Student: The target is the RNA polymerase subunit sigma-24 from an unclassified Chloroflexota bacterium, possibly just one domain of it: MTERSAAELQDEARLIEAAKRDRKAFAALYDRYFDQIYSYCYYHSGRREEAEDLASETFQRALEGLDDFEWRGIPYSAWLYKVASNLMSKRRRRPPWIELPDPIAGSGENDPERLWLRREQGDELHKAVRTLPLDQREAVLLKFEGRLKNREIGVIMGRSEGAVKLLLFRAVHGLRRRLHEREKPR

The starting design is a 67-residue minibinder: MESFEELKKKAKKFAKKHGKELKKKTGFSEDELELFAYMAFYFGPRPTTPKEVYELFLDLFDDEDDQ

Folding the sequences together gives this model.
């Protein structure tokens, strides 16, 4: 990852410059990052339709703000995650009330969405991550799915690099404890 | 199409292979190293290699403050 991150950042810079000159070139950035952003939004919302709406709006706002995006060695995905996080903080999440079965309208038979949902439903790790405090959950997803460095996560979350490191340490510790709770306490 | 059990086995193997070195560098327990590796295999792009997991772990502790 780290070796390929440098090459990926160079390719990304070319895509961004192309998109600044011609908005149709933004499609390449969309195609590159859609699955990651959708997954991020879905992990937070828990609802497919809401995650689709959040992801769509994320890319719309990212396109609108493209000229303001400044390259400082930070991957464009970090900006996308920041936009998504801002949108989710503006929308109020509901209490942990059950997700009612959604009508099947409009989704189609796109296997990538079903793969995301199936992976999420079948794994205790994902369930445990959703129970973390919000800051810890965001840091975990940005680190492990977004593959961002602590400094980059700090930019997204409005936290210092050291605070991000602490959030990640606490998250790993908390997840270990939660996953061990399957064993009966005395 | 890796199962959750296969990912857990990869994480345990990672923690056993790198445990002495990484525990010395970071203070993480072997259980925490195993969980970290499982998180990296689970959430990461497919396939994620053990080398990528090792580098991700170092990135957590190496803040890359410029020199």

Where do they meet?

Tutor: On a mostly helical surface, where the target's L125, V129, V140, L141, F144, L168, V172 and L175 lie among charged residues such as D123, K143, R147 and R176. The binder's second helix runs across it, flanked by the first and third. All structures and outcomes here are computed predictions, untested by experiment. Each mutant is compared with the parent, the best design so far.

Student: Does Y38F make the binder stickier?

Tutor: No, it is predicted to be less sticky. Y38, in the second helix, rests against the target's L125 and hydrogen-bonds to its D123. Phenylalanine keeps the first contact but has no hydroxyl for the second, which may explain the loss. The binder's E55 also loses its hydrogen bonds to the backbone at the target's N-terminus.

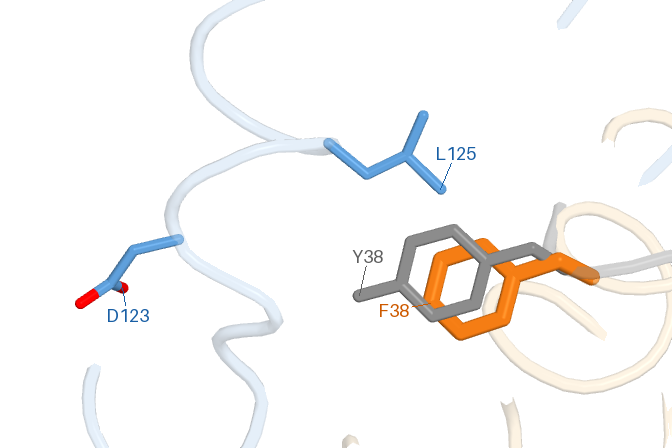
Y38F beside the target's D123 and L125, with the old side chain gray, the new one orange and target residues blue. Only one of the repeated predictions is pictured each time, with dashes for its possible hydrogen bonds; some don't hold up in repeat predictions, and the text doesn't count them.

Student: How would you describe the impact of F28H, L35A, G44A and E55I together?

Tutor: Strongly negative, most likely. The mutant cannot be placed reliably on the target. In the parent, F28 covers the target's F169 and V172, while L35 meets its L175, R176 and L179. Losing nonpolar surface there could be costly, but no edit can be singled out.

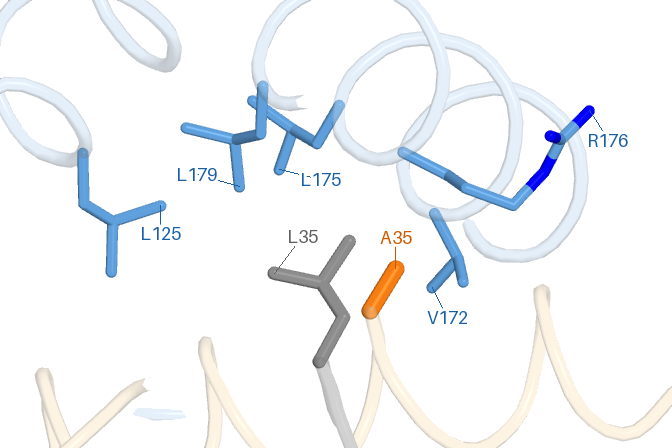
L35A with the target's L125, V172, L175, R176 and L179.

Student: Should I expect E52K to leave binding intact, or change it?

Tutor: Expect it to stay intact, so the parent stands. Neither side chain at this third-helix position makes lasting contact with the target. E55 again loses its hydrogen bonds, which suggests they matter little.

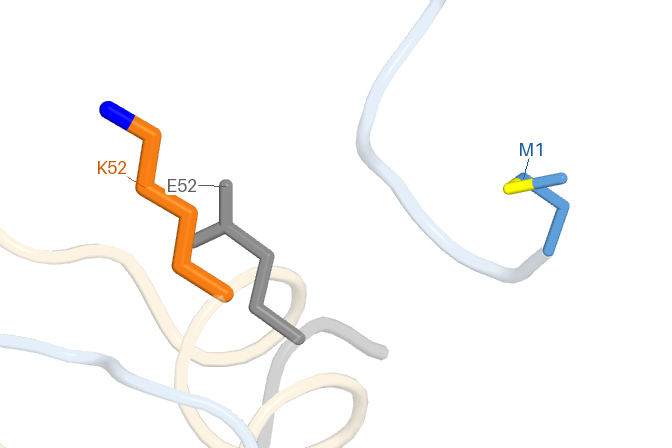
E52K with the target's M1.

Student: Do L35W, G44D, E55Q and E64D disrupt association?

Tutor: Yes, severely, in the prediction. W35 keeps leucine's partners and reaches the target's L125, but the binder's Y38 and M39 lose that residue. The large ring may crowd its neighbours, though the other edits, including a new charge at loop position 44, could also be responsible.

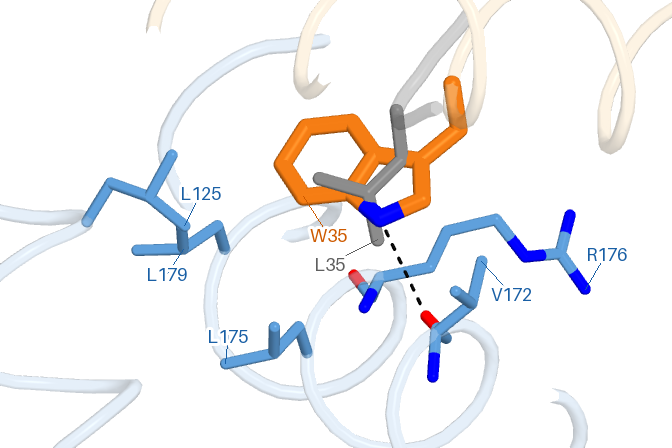
L35W with the target's L125, V172, L175, R176 and L179.

Student: Do F4T, E32Y, L56P and D59T favour binding or disfavour it?

Tutor: They are predicted to disfavour it heavily. The binder shifts, and although Y32 and T59 find new contacts, T4 gives up most of the first helix's hold and P56 loses the target's F144 and R147. Proline may also distort the third helix.

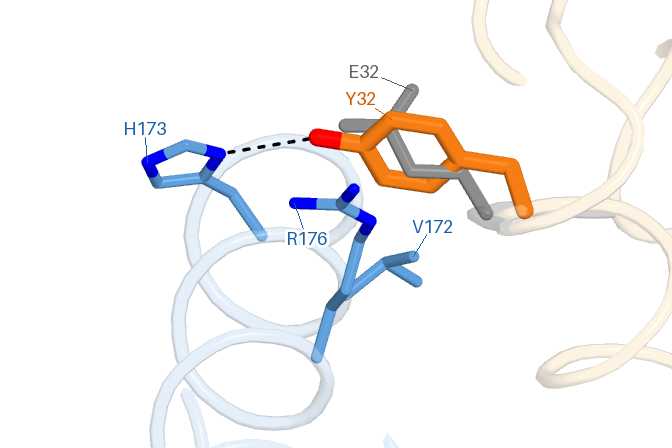
E32Y with the target's V172, H173 and R176.

Student: Does A40P make it stickier?

Tutor: No, far less sticky, as modelled. A40 sits against the target's F144 and makes a backbone hydrogen bond to its R147. Proline still touches F144, but that bond disappears and the binder moves. With a rigid ring and no amide hydrogen, proline probably upsets the end of the second helix.

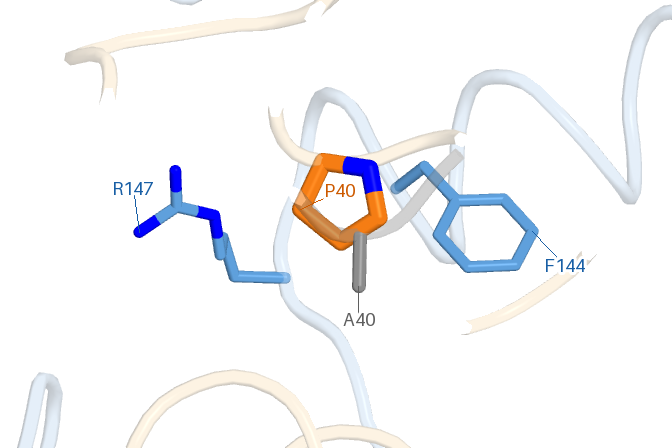
A40P with the target's F144 and R147.

Student: What is the impact of F43R?

Tutor: Very negative, most likely, with no dependable bound arrangement emerging. The binder's F43 fills a pocket lined by the target's own Y43, L125, V129, L141, F144 and E145. Despite that glutamate, the lining is mostly nonpolar, so burying a charge there is probably expensive.

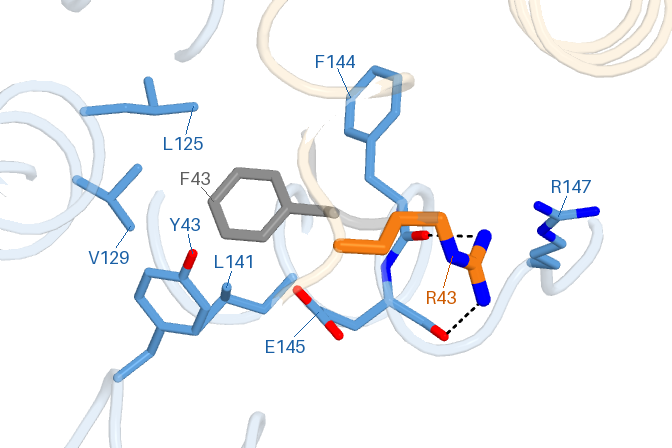
F43R with the target's Y43, L125, V129, L141, F144, E145 and R147.

Student: Should I expect E32L, F36Y, F43M and F61T to change binding?

Tutor: Yes, expect a change for the worse. M43 stays in the pocket but loses the target's Y43, V129 and L141. L32 cannot hydrogen-bond to the target's H173, and T61 leaves its F169, while Y36 still meets its F144. Any of these losses could contribute.

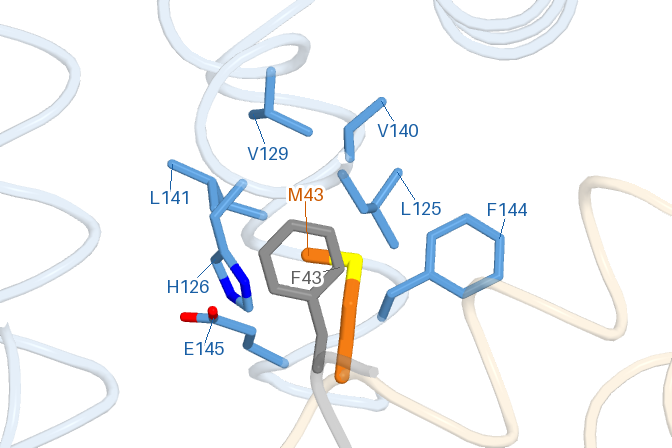
F43M with the target's L125, H126, V129, V140, L141, F144 and E145.

Student: Is association disrupted by E32D, F43L, P45D and E64M?

Tutor: Yes, the predicted disruption is large. D32 forms a salt bridge with the target's R176, but L43 retains only L125 and F144 of the pocket, and A40 loses its bond to the target's R147. An underfilled pocket is one plausible cause.

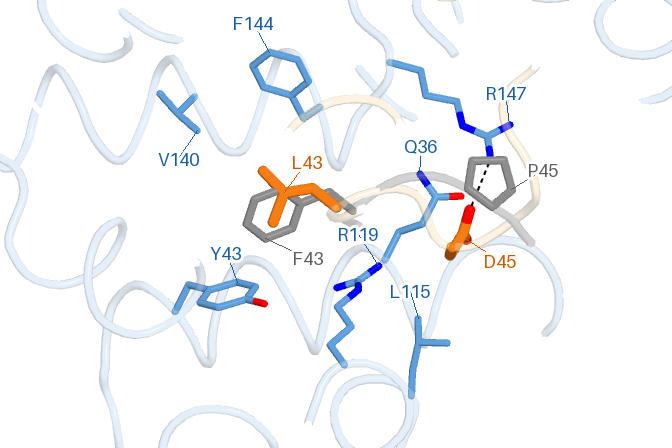
F43L and P45D with the target's Q36, Y43, L115, R119, V140, F144 and R147.

Student: Do E32S, Y38N, F43L and R46M favour binding?

Tutor: They strongly disfavour it in the model. Leucine reaches more of the pocket this time but still misses the target's L141 and E145. The shorter S32 and N38 merely graze the target, losing the hydrogen bonds to its H173 and D123. The second helix thus gives up contacts all along its length.

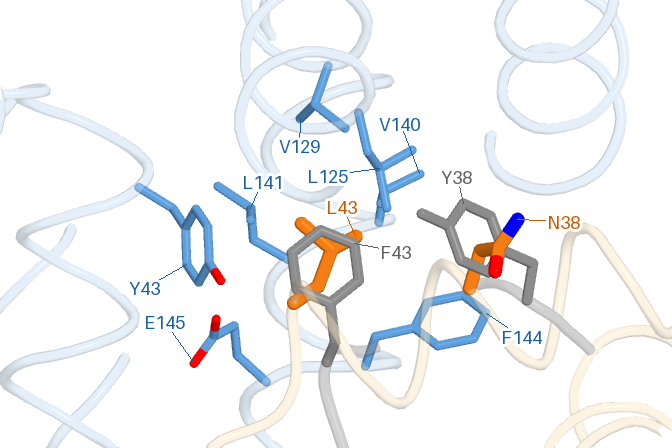
F43L and Y38N with the target's Y43, L125, V129, V140, L141, F144 and E145.

Student: Does F43Y make the binder stickier?

Tutor: Yes, it is predicted to be stickier, and this mutant becomes the parent. Tyrosine keeps most of the pocket contacts, trading the target's L125 for H126, to which it also hydrogen-bonds. The pocket seems to suit a flat ring with a polar tip, and here a single edit earns the credit.

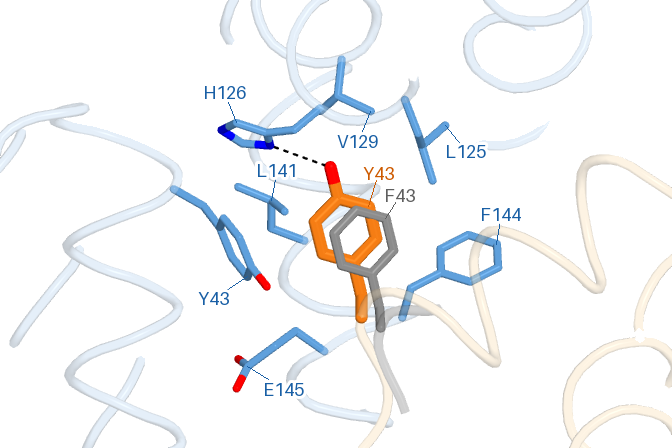
F43Y with the target's Y43, L125, H126, V129, L141, F144 and E145.

Student: How would you describe the impact of E32Q, M39I, P45T and D59V?

Tutor: Sharply negative, most likely, and the mutant has no convincing placement. In this parent, E32 and D59 form salt bridges with the target's R176 and K143, and both charges are removed. Flexible M39 nestles among the target's L125, V140, F144 and L175, where branched isoleucine may fit poorly. These effects cannot be separated.

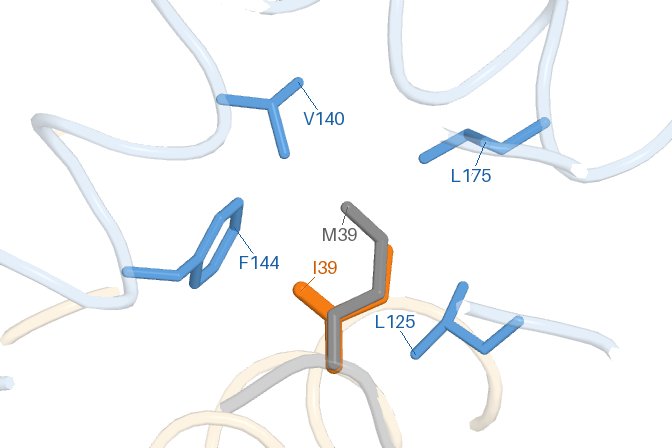
M39I with the target's L125, V140, F144 and L175.

Student: Should I expect L56D to leave binding intact?

Tutor: No, expect it to weaken. L56, in the third helix, lies against the target's K143, F144 and R147. Aspartate gains a salt bridge with R147 but leaves the other two, and A40 loses its backbone bond. The ion pair apparently cannot replace leucine's nonpolar fit.

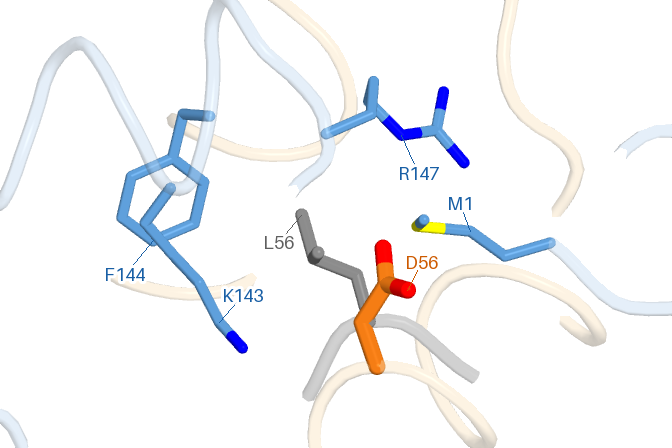
L56D with the target's M1, K143, F144 and R147.

Student: Do Y43F, G44N, D59N and E64Q disrupt association?

Tutor: Yes, greatly, according to the prediction. Restoring phenylalanine removes the hydrogen bond to the target's H126, and neutral N59 loses the salt bridge to its K143. N44 presses against its R147, while position 64 stays clear. The reversion presumably accounts for part of the drop.

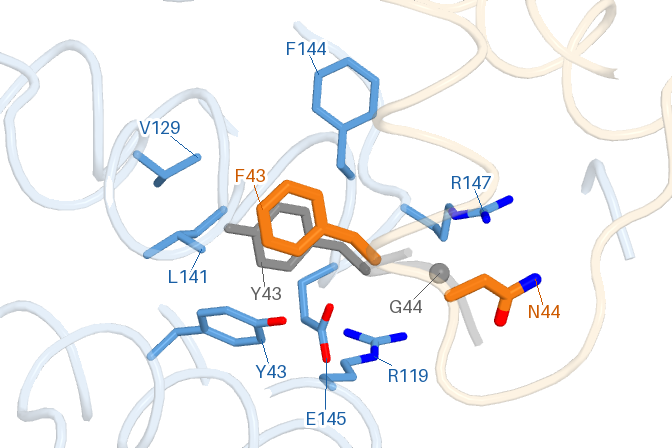
Y43F and G44N with the target's Y43, R119, V129, L141, F144, E145 and R147.

Student: Do F4Y, E32R, G44A and L60Y favour binding or disfavour it?

Tutor: They favour it in the model, and all are carried into the new parent. Y4 lies against the target's R119 and G122, where F4 had only brushed D123. Y60 gives up a backbone bond to the target's N150 but spans its L168 and V172. A44 changes little, and R32 replaces a salt bridge with a like charge beside the target's R176. The added aromatic contacts may outweigh that, but no edit is isolated.

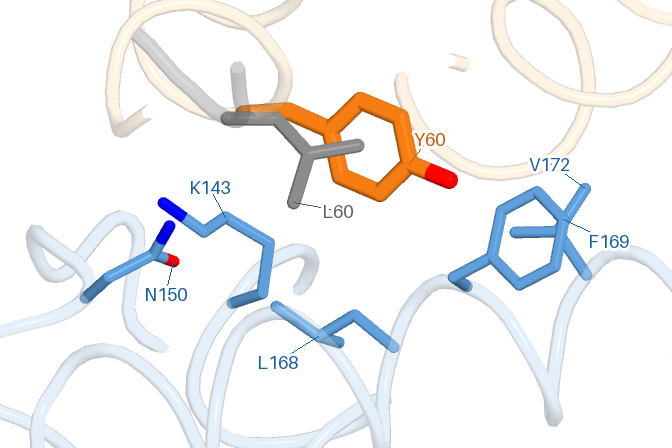
L60Y with the target's K143, N150, L168, F169 and V172.

Student: Do F36Q, Y43M, Y60L and Q67T make it stickier?

Tutor: No, much less sticky, by prediction. Several rings vanish at once and the binder shifts. Its Q36 leaves the target's F144, M43 loses the bond to the target's H126, and L60 abandons the target's L168 and V172. That fits a need for aromatic surface without showing which ring matters most.

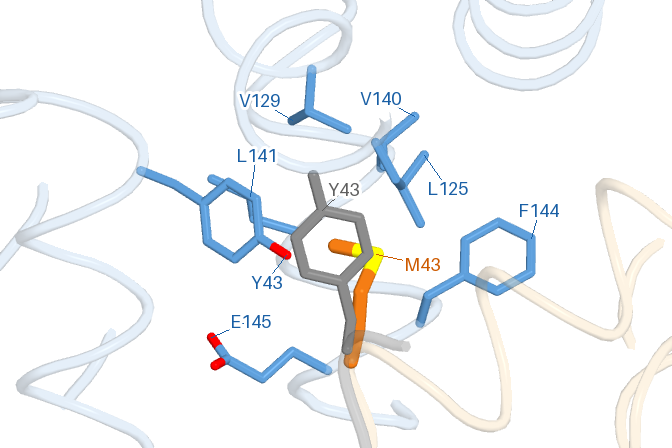
Y43M with the target's Y43, L125, V129, V140, L141, F144 and E145.

Student: And the impact of R46E?

Tutor: Negative, most likely. R46, in the loop after the second helix, hydrogen-bonds to the target's Q36 in this parent. Glutamate finds no stable partner, so the lost bond is a plausible cause, perhaps along with the reversed charge.

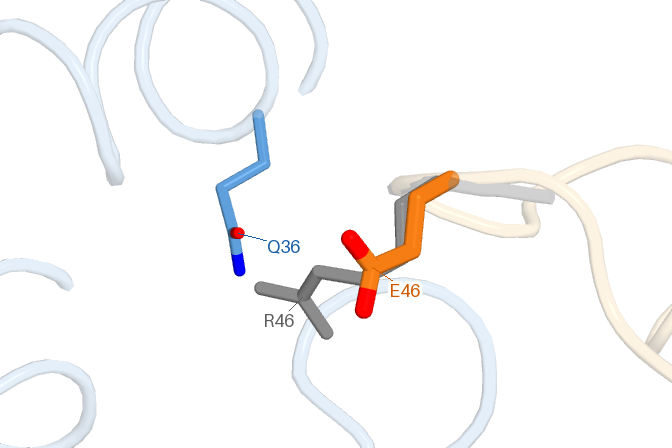
R46E with the target's Q36.

Student: Should I expect L56I to leave binding intact, or change it?

Tutor: Expect a large change for the worse. Isoleucine still touches the target's R147 but loses its F144, as aspartate did. Branching near the backbone may keep it from that ring, so shape seems to matter as well as hydrophobicity. The contacts do not explain why the drop is so large.

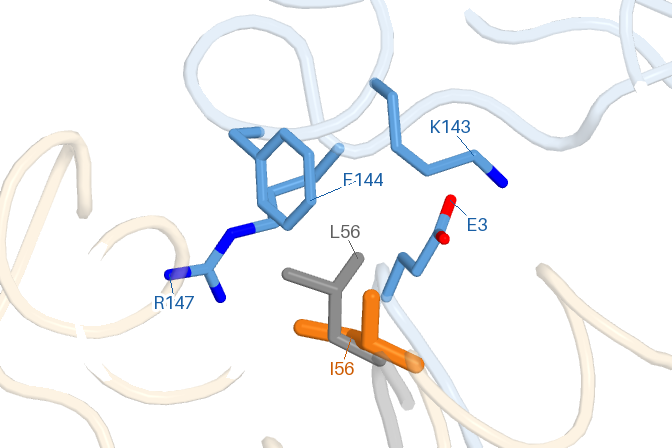
L56I with the target's E3, K143, F144 and R147.

Student: Which design is best overall?

Tutor: The one carrying F4Y, E32R, F43Y, G44A and L60Y, which has a confidently modelled interface and is predicted to bind better than the start: MESYEELKKKAKKFAKKHGKELKKKTGFSEDRLELFAYMAFYYAPRPTTPKEVYELFLDYFDDEDDQ

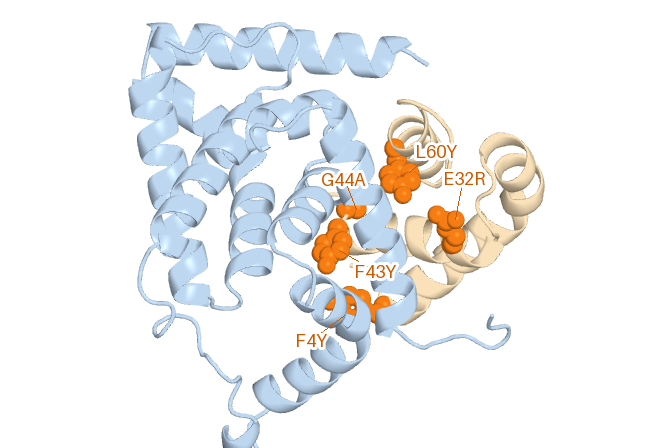
The final complex, with the target pale blue, the binder pale orange and side chains that differ from the start as orange spheres.

Student: So what does this target want from a binder?

Tutor: The predictions favour a close nonpolar fit around the target's F144, supplied by the binder's F36, M39, A40, Y43 and L56. The clearest preferences are tyrosine at 43, filling the pocket and bonding to the target's H126, and leucine at 56. Alanine at 40 preserves a backbone bond to the target's R147. Toward the edges, they favour tyrosine at 38 and arginine at 46, within reach of polar partners.

Support for the binder's L35, F36, M39 and D59, and for tyrosines at 4 and 60, is less direct, since those positions change only in combination. Position 52 tolerates a charge reversal. The predictions argue against arginine in the pocket, proline at 40, and replacing L56 with either an acid or its isomer isoleucine. A new salt bridge is no guarantee of improvement when it costs the fit around the target's F144.